A cysteine sits in a helix on this target's surface, with methionine, alanine and isoleucine side chains forming a largely nonpolar patch around it. The target is an OsmC family peroxiredoxin from Bacteroidota, and the binder was an 89-residue minibinder. Every structure and outcome here was computed, with no affinity measurement behind it.

Target sequence: MGTNPEELIGAAHAGCFSMQLSFLLNEAGFTADNIDTAASVNFLDGTIVSIELNLTATIPNIGDEKFQEIAMAAKAKCPISRLLNAEIILTAALV

Starting binder: SSFADFFDDNDDDFDLFAFAESLVEGLIAVLVVQNPDLSDEEIAKKAFDAIKDVLKDQFPDKVDKFEKHFKKFLKDFDFDKIKKFVKNS

Backbone model:
Amino acid sequence: MGTNPEELIGAAHAGCFSMQLSFLLNEAGFTADNIDTAASVNFLDGTIVSIELNLTATIPNIGDEKFQEIAMAAKAKCPISRLLNAEIILTAALV
Amino acid sequence: SSFADFFDDNDDDFDLFAFAESLVEGLIAVLVVQNPDLSDEEIAKKAFDAIKDVLKDQFPDKVDKFEKHFKKFLKDFDFDKIKKFVKNS
């Protein structure tokens, strides 16, 4: 368990997003060399206000347009995203 | 750490259940924060259903083992610990 609630929730969200992303990439015919997701949970007075997902990935043969499409789909489909009332902000970059 | 490392499968070294336990804890934390009036049983059911849906899509051959494992895991889960943890943030 993380040291505080926002770290626990952030680690779980980053993990679930990354799992969903890897699955969708594989369905589309891509295999990532690296997926690095960090989650920043904005937690105020016991409330989740927003979550920022910051993704960097190395994926051979993918173009940026397809990458952004798949990353946005992963954000929408991952289980924690679907339970959240809060805004989820995704920043995704190929490196 | 890279999510791709969870699927770097050296056969029996894949630890899907440990990952899923961590995800269930996060799901429970979200549910407690957003639904302070839900009972432990209601929270457990929602968390279990969310994980089961993911497993049906991505690991359909593991759903039965997962279901048995996580019914036991959630039965023994310390909801009071999570609720105190959330309150003390």

The binder laid its first helix across the target's Ile9, Cys16, Met19 and the stretch from Pro79 to Leu84, while its second and fourth helices covered the flanks. Each mutant was made from, and compared with, the best binder so far, called the working design.

## Ser1 and Leu31

The first mutant combined Ser1→Gln, at a loose end with no steady target contact, and Leu31→Phe, where the first helix rested on target Leu83. It underperformed badly in silico, yielding no reliable bound structure, and was dropped. A rigid ring may not fit against Leu83, though neither edit was tested alone.

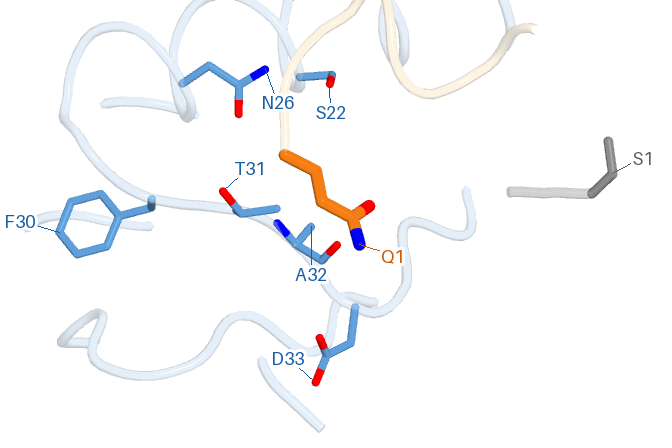
Ser1→Gln with target Asn26, Phe30 and Thr31; in the close-ups, old side chains are gray, new ones orange and target residues blue. Each close-up shows one of several predicted models, with close polar atoms joined by dashes; only those that persist from model to model count as bonds in the text.

## Phe6, Asp8 and Val54

Phe6→Asn and Asp8→Val changed loop residues with no lasting hold on the target. Val54→Phe enlarged a second-helix residue touching target Met19 and Pro79. The mutant was predicted to bind better and became the working design.

Phe54 kept both partners, and the binder's Phe7 now reached Met19 too. Fuller burial of that methionine is a plausible reason, but the credit belongs to the edits as a group.

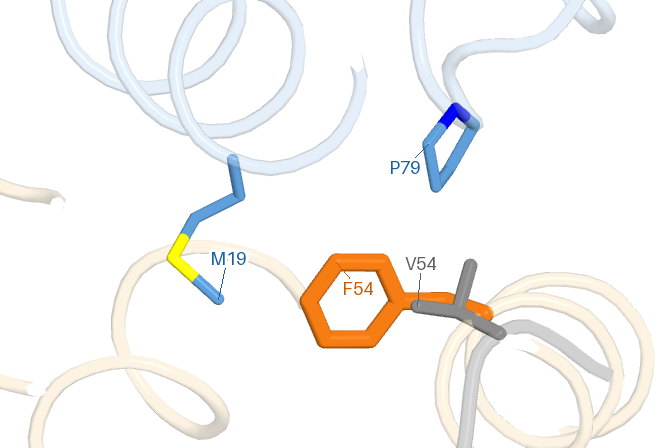
Val54→Phe beside target Met19 and Pro79.

## Gly26 and Leu27

In the first helix, Gly26→Asn added a side chain where the binder only brushed target Leu8, Ile9, Ala12 and Ile80. Leu27→Ile reshaped a residue lying against target Pro79, Ile80 and Leu83. Predicted binding was far worse, and both were discarded.

Asn26 met Ala12, but Ile27 retained only Leu83, and the binder's Ala29 and Val33 lost target Ile9 and Ile48, respectively. The asparagine may have propped the helix away, or the isoleucine may have branched too near the backbone to span the patch.

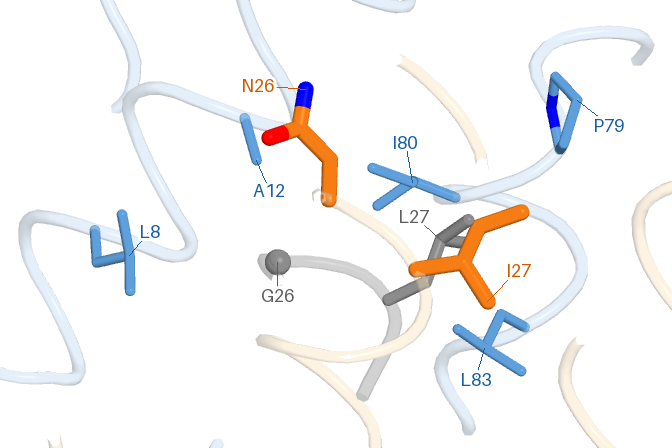
Gly26→Asn and Leu27→Ile with target Leu8, Ala12, Pro79, Ile80 and Leu83.

## Ser22 and Leu27

Ser22→Met lengthened a first-helix residue that grazed target Ala12, and Leu27→Met put a flexible chain at the contact with target Pro79, Ile80 and Leu83. This pair outperformed the working design in silico and was carried forward.

Met22 reached target Ala11 and Met27 preserved the leucine's contacts, although the binder's Leu23 let go of Ile80. Extra nonpolar coverage, a more adaptable fit or both could account for the gain.

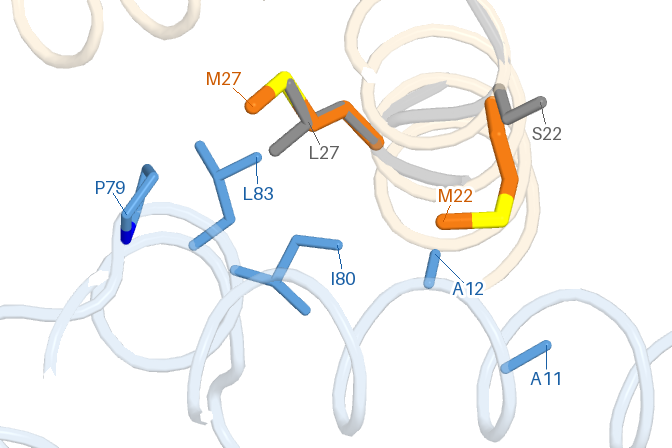
Ser22→Met and Leu27→Met with target Ala11, Ala12, Pro79, Ile80 and Leu83.

## Gly26 and Ser89

Gly26→Trp placed the largest side chain where glycine skimmed target Ala12 and its neighbors. Ser89→Leu altered the binder's last residue, which touched target Pro5. The mutant was predicted to bind far worse and was set aside. No dependable pose emerged, perhaps because the close approach at position 26 left no room for a ring, though Leu89 may have contributed.

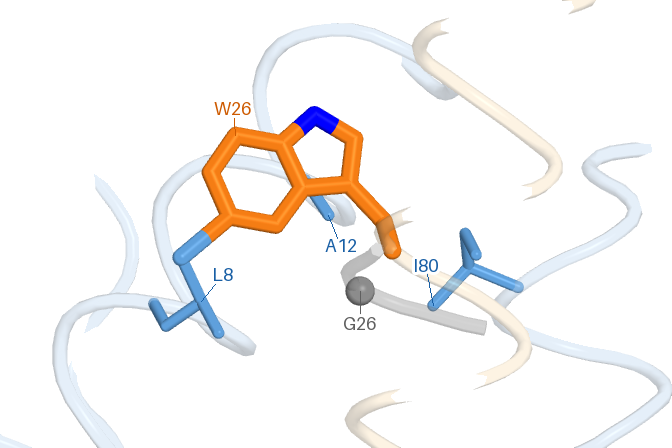
Gly26→Trp facing target Leu8, Ala12 and Ile80.

## Met27, Ile82 and Ser89

Met27→Arg brought a charge to the contact with target Pro79, Ile80 and Leu83. With it came Ile82→Val, in the fourth helix and scarcely touching target Leu8, and Ser89→Asn, beside target Pro5. Together they underperformed severely in silico, leaving no convincing complex, and none was kept. Arg27 is the likeliest suspect, since burying a charge among nonpolar groups is costly.

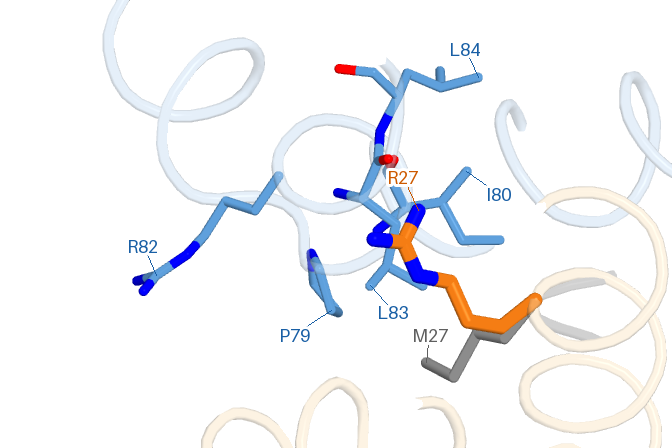
Met27→Arg with target Pro79, Ile80, Arg82, Leu83 and Leu84.

## Phe54

Phe54→Tyr added a hydroxyl to the ring lying on target Met19 and Pro79. The prediction was for worse binding, so phenylalanine stayed. Tyr54 held the same partners, while the binder's Leu23 traded target Ala12 for Ile80. The hydroxyl may have been awkward to bury, but the contacts gave no clear explanation.

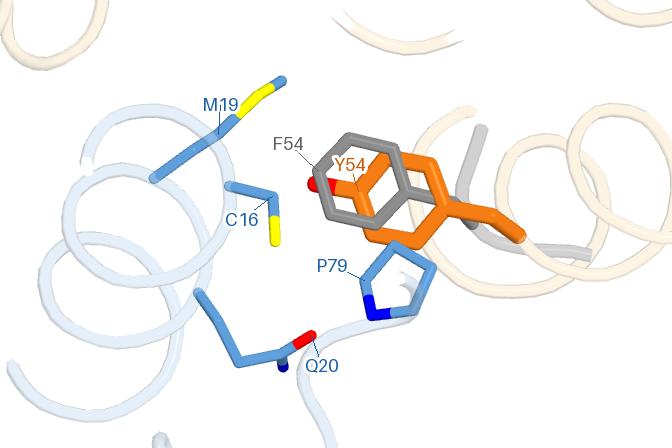
Phe54→Tyr among target Cys16, Met19, Gln20 and Pro79.

## Val30 and Asp57

Val30→Lys changed a first-helix residue nestled among target Ile9, Leu83 and Leu84. Asp57→Tyr changed a second-helix residue in faint contact with target Phe23. In silico, the mutant underperformed by a wide margin and went no further. Its placement on the target was uncertain, plausibly because lysine brought length and charge into a greasy pocket, although the tyrosine's part is unknown.

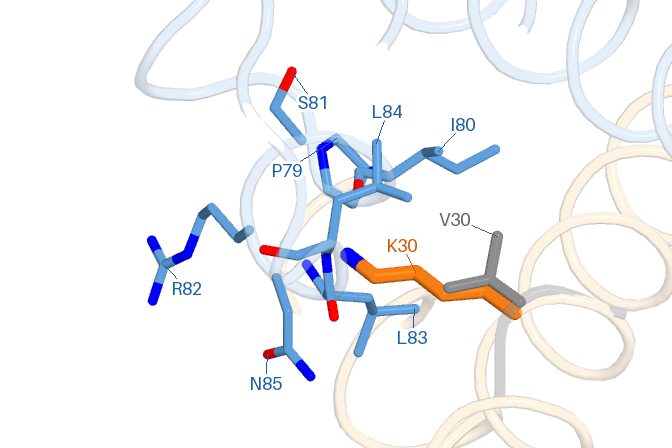
Val30→Lys beside the target stretch from Pro79 to Asn85.

## Phe19, Ala50 and Gln58

Phe19→His altered a first-helix ring covering target Gly15 and Met19. In the second helix, Ala50→Pro sat just within reach of target Pro79, and Gln58→Tyr replaced a residue touching target Met19 and Phe23. Predicted binding was about the same, and the working design stood.

His19 made no steady contact, but Tyr58 kept Phe23 and hydrogen-bonded to target Gln20, while the binder's Leu23 picked up Met19. Gains and losses may have canceled.

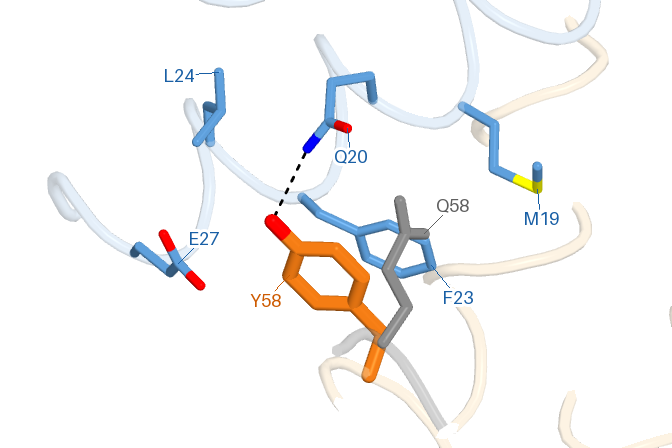
Gln58→Tyr with target Met19, Gln20 and Phe23.

## Asp57

Asp57→Gln swapped the short acid at the edge of target Phe23 for a longer, neutral amide. It outperformed the working design in silico and was adopted.

Gln57 lay against Phe23 and formed a hydrogen bond with target Gln20, and the binder's Glu25 gained target Leu8. Glutamine probably suited this rim because it could reach a polar partner without pressing a charge against the ring.

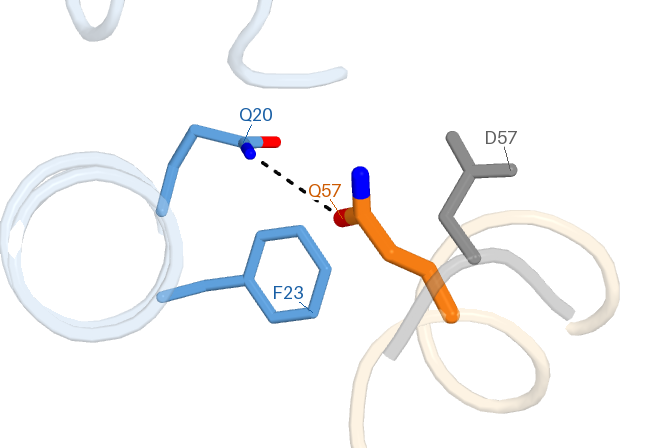
Asp57→Gln beside target Gln20 and Phe23.

## Phe85

Phe85→Asn removed a fourth-helix ring that spread over the target's N-terminus, from Met1 to Pro5, and Leu8. The mutant performed about equally in silico and was not taken up.

Asn85 hydrogen-bonded to the backbone of target Thr3, and the binder's Val86 settled on Pro5, while its Leu31 lost Leu83. The new contacts may have made up for the missing ring.

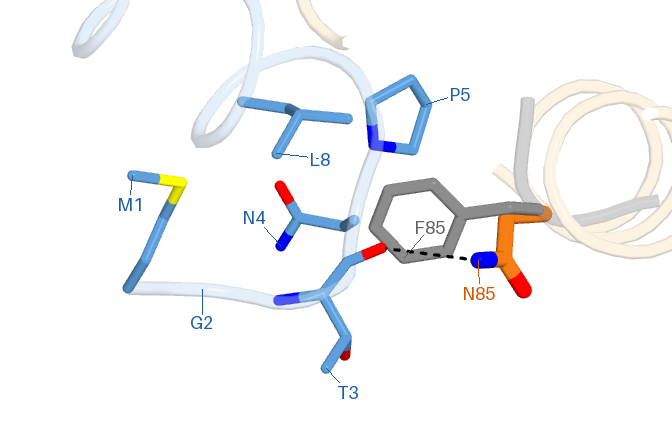
Phe85→Asn with target Met1 through Pro5 and Leu8.

## Val30 to methionine

Val30→Met put a longer, still nonpolar chain among target Ile9, Leu83 and Leu84. It was predicted to bind much worse, and valine remained.

Met30 kept those partners and added Ile80, while the binder's Leu31 lost target Leu83 and its Phe54 lost Cys16. The chain may have overfilled the pocket, but these small shifts did not explain so large a drop.

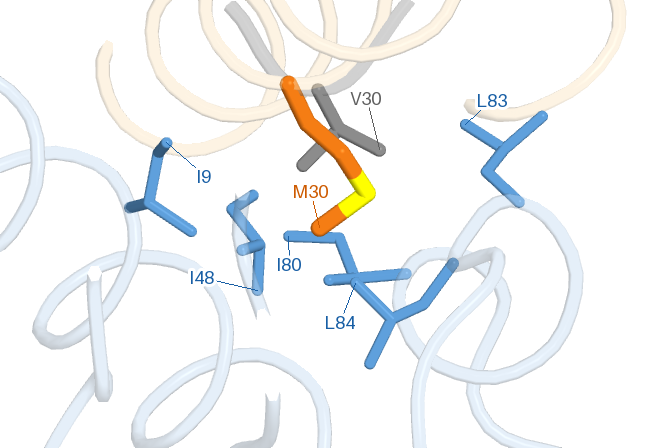
Val30→Met among target Ile9, Ile48, Ile80, Leu83 and Leu84.

## Asp5 and Val30

Asp5→Ser changed a loop residue with no regular target partner, and Val30→Ile added one carbon against target Ile9, Leu83 and Leu84. The pair roughly matched the working design in silico and did not replace it.

Ser5 stayed free, and Ile30 also reached target Ile48. The same Leu83 and Cys16 contacts disappeared as with methionine, so their loss alone was unlikely to be decisive. Isoleucine's compact, valine-like branching may have mattered more.

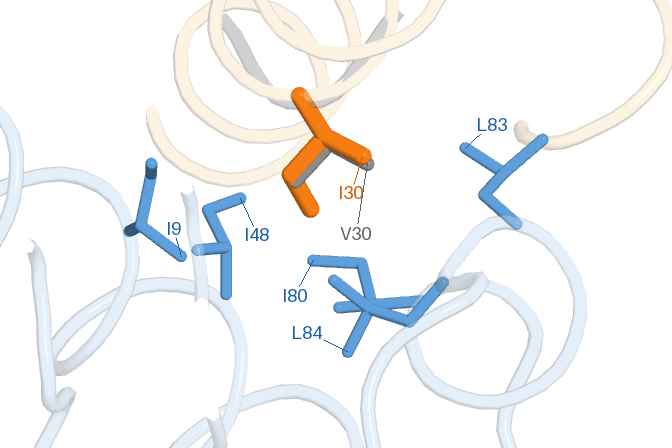
Val30→Ile with target Ile9, Ile48, Ile80, Leu83 and Leu84.

## Leu23, Phe85 and Val86

Leu23→Pro changed a first-helix residue covering target Ala12 and Cys16. Phe85→Ile shrank the contact with the target's N-terminus, and Val86→Pro replaced a neighbor that brushed target Pro5 and Phe43. Binding was predicted to be far worse, and the edits were rejected.

The binder shifted: Pro23 hardly met the target, Ile85 held only Asn4 and Pro5, and Pro86 had no stable contact. The binder's Phe54 also left Cys16 and Met19. Proline lacks the backbone hydrogen that a helix needs, so distorted helices are a reasonable guess.

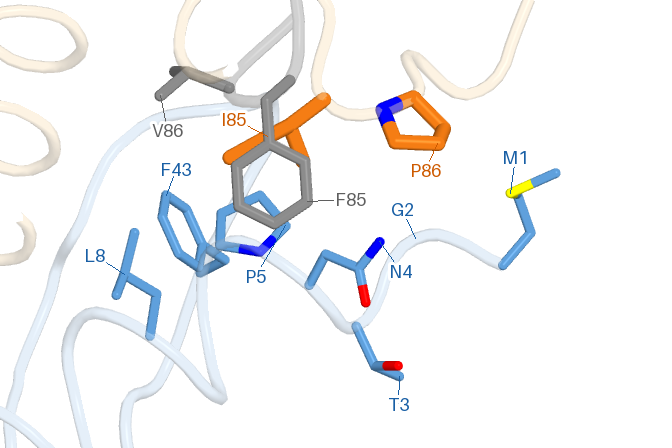
Phe85→Ile and Val86→Pro with target Met1 through Pro5, Leu8 and Phe43.

## Ser1, Phe7 and Val30

Ser1→Asn altered the free end, Phe7→Glu put an acid where a loop ring touched target Met19, and Val30→Phe enlarged the residue among target Ile9, Leu83 and Leu84. This mutant underperformed heavily in silico and was abandoned, with no trustworthy bound arrangement. Crowding at position 30 would fit the methionine result, though losing Phe7 could also have hurt.

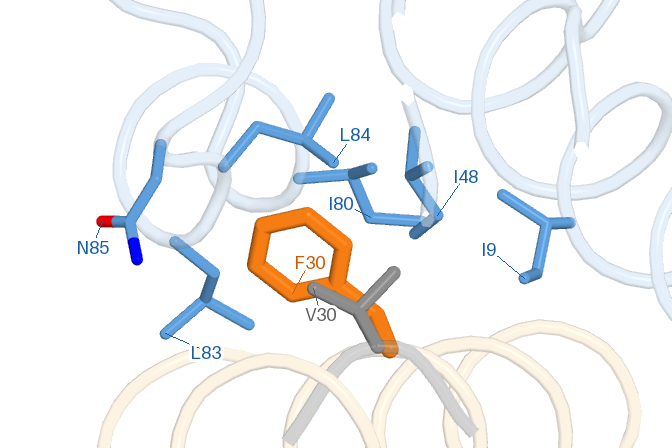
Val30→Phe with target Ile9, Ile48, Ile80, Leu83, Leu84 and Asn85.

## Asn10, Gln57 and Lys81

Asn10→Pro changed a loop residue without a steady partner. Gln57→Arg replaced the amide that engaged target Gln20 and Phe23, and Lys81→Arg changed a fourth-helix contact with target Met1. The mutant was predicted to bind worse and was passed over.

Pro10 remained unengaged and Arg81 kept Met1, but Arg57 lost both partners and came close to target Arg82. The missing hydrogen bond and repulsion between positive charges probably contributed.

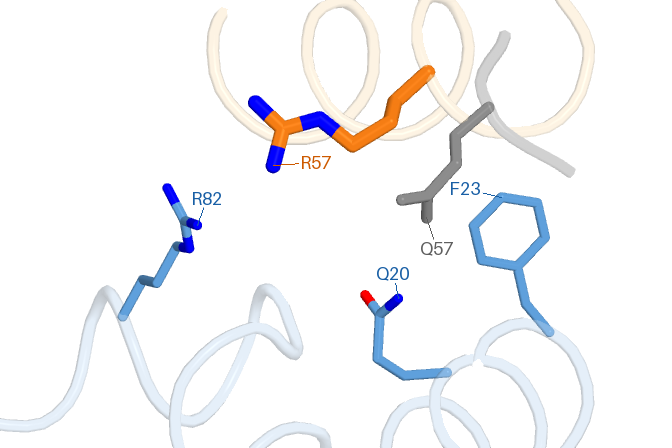
Gln57→Arg with target Gln20, Phe23 and Arg82.

## Val30 to isoleucine

Val30→Ile was tried alone, at the contact with target Ile9, Leu83 and Leu84. Predicted binding was essentially unchanged, and the working design kept its valine. Ile30 again gained target Ile48 while Leu31 and Phe54 of the binder lost Leu83 and Cys16, respectively. The pocket seemed to tolerate the extra carbon without rewarding it.

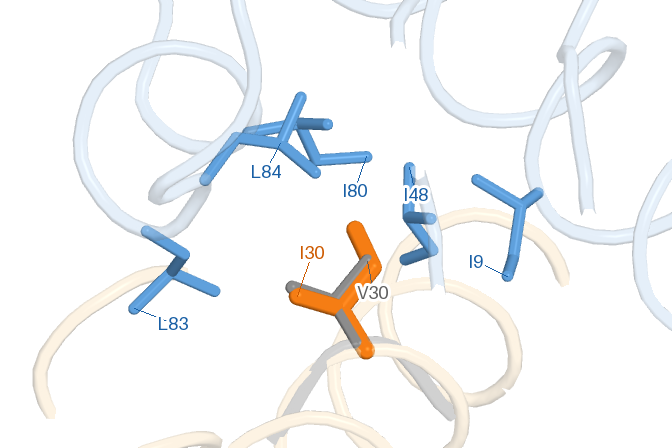
Val30→Ile among target Ile9, Ile48, Ile80, Leu83 and Leu84.

## The resulting binder

The best design was the Asp57→Gln mutant, which also carried Phe6→Asn, Asp8→Val, Ser22→Met, Leu27→Met and Val54→Phe. It was predicted to bind far better than the starting binder, with a confidently modelled interface.

Final binder: SSFADNFVDNDDDFDLFAFAEMLVEGMIAVLVVQNPDLSDEEIAKKAFDAIKDFLKQQFPDKVDKFEKHFKKFLKDFDFDKIKKFVKNS

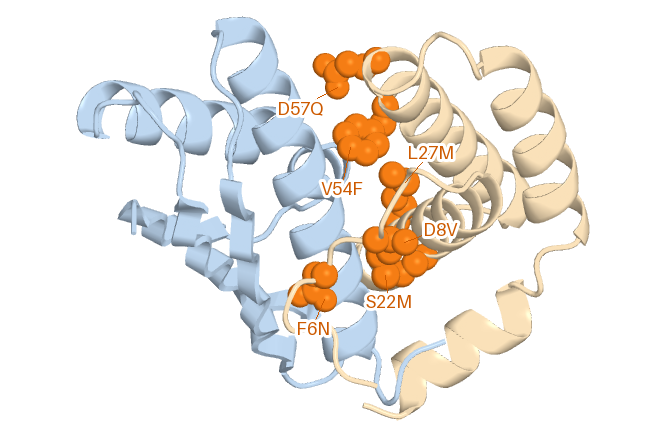
The final complex, with the target pale blue, the binder pale orange and side chains that differ from the start as orange spheres.

The predictions favor a binder whose first helix lies close against the target's nonpolar patch. Position 30 needs a compact branched side chain, valine or isoleucine, against target Ile9, Leu83 and Leu84. Methionine or leucine at 27 covers target Pro79, Ile80 and Leu83, and leucine at 23 covers Ala12 and Cys16. The favored design also keeps Gly26 and Leu31, reaches target Ala11 with Met22, and hydrogen-bonds to the backbone of target Leu83 and Asn85 through Gln34, which was never varied.

On the flanks, the predictions prefer phenylalanine to tyrosine at 54, over target Met19 and Pro79, and glutamine at 57, beside target Gln20 and Phe23. Position 85 accepts either phenylalanine or asparagine. Long or bulky side chains at 30 are best avoided. So, on the weaker evidence of combined edits, are side chains at 26, charges in the nonpolar patch, arginine near target Arg82 and prolines in the first and fourth helices.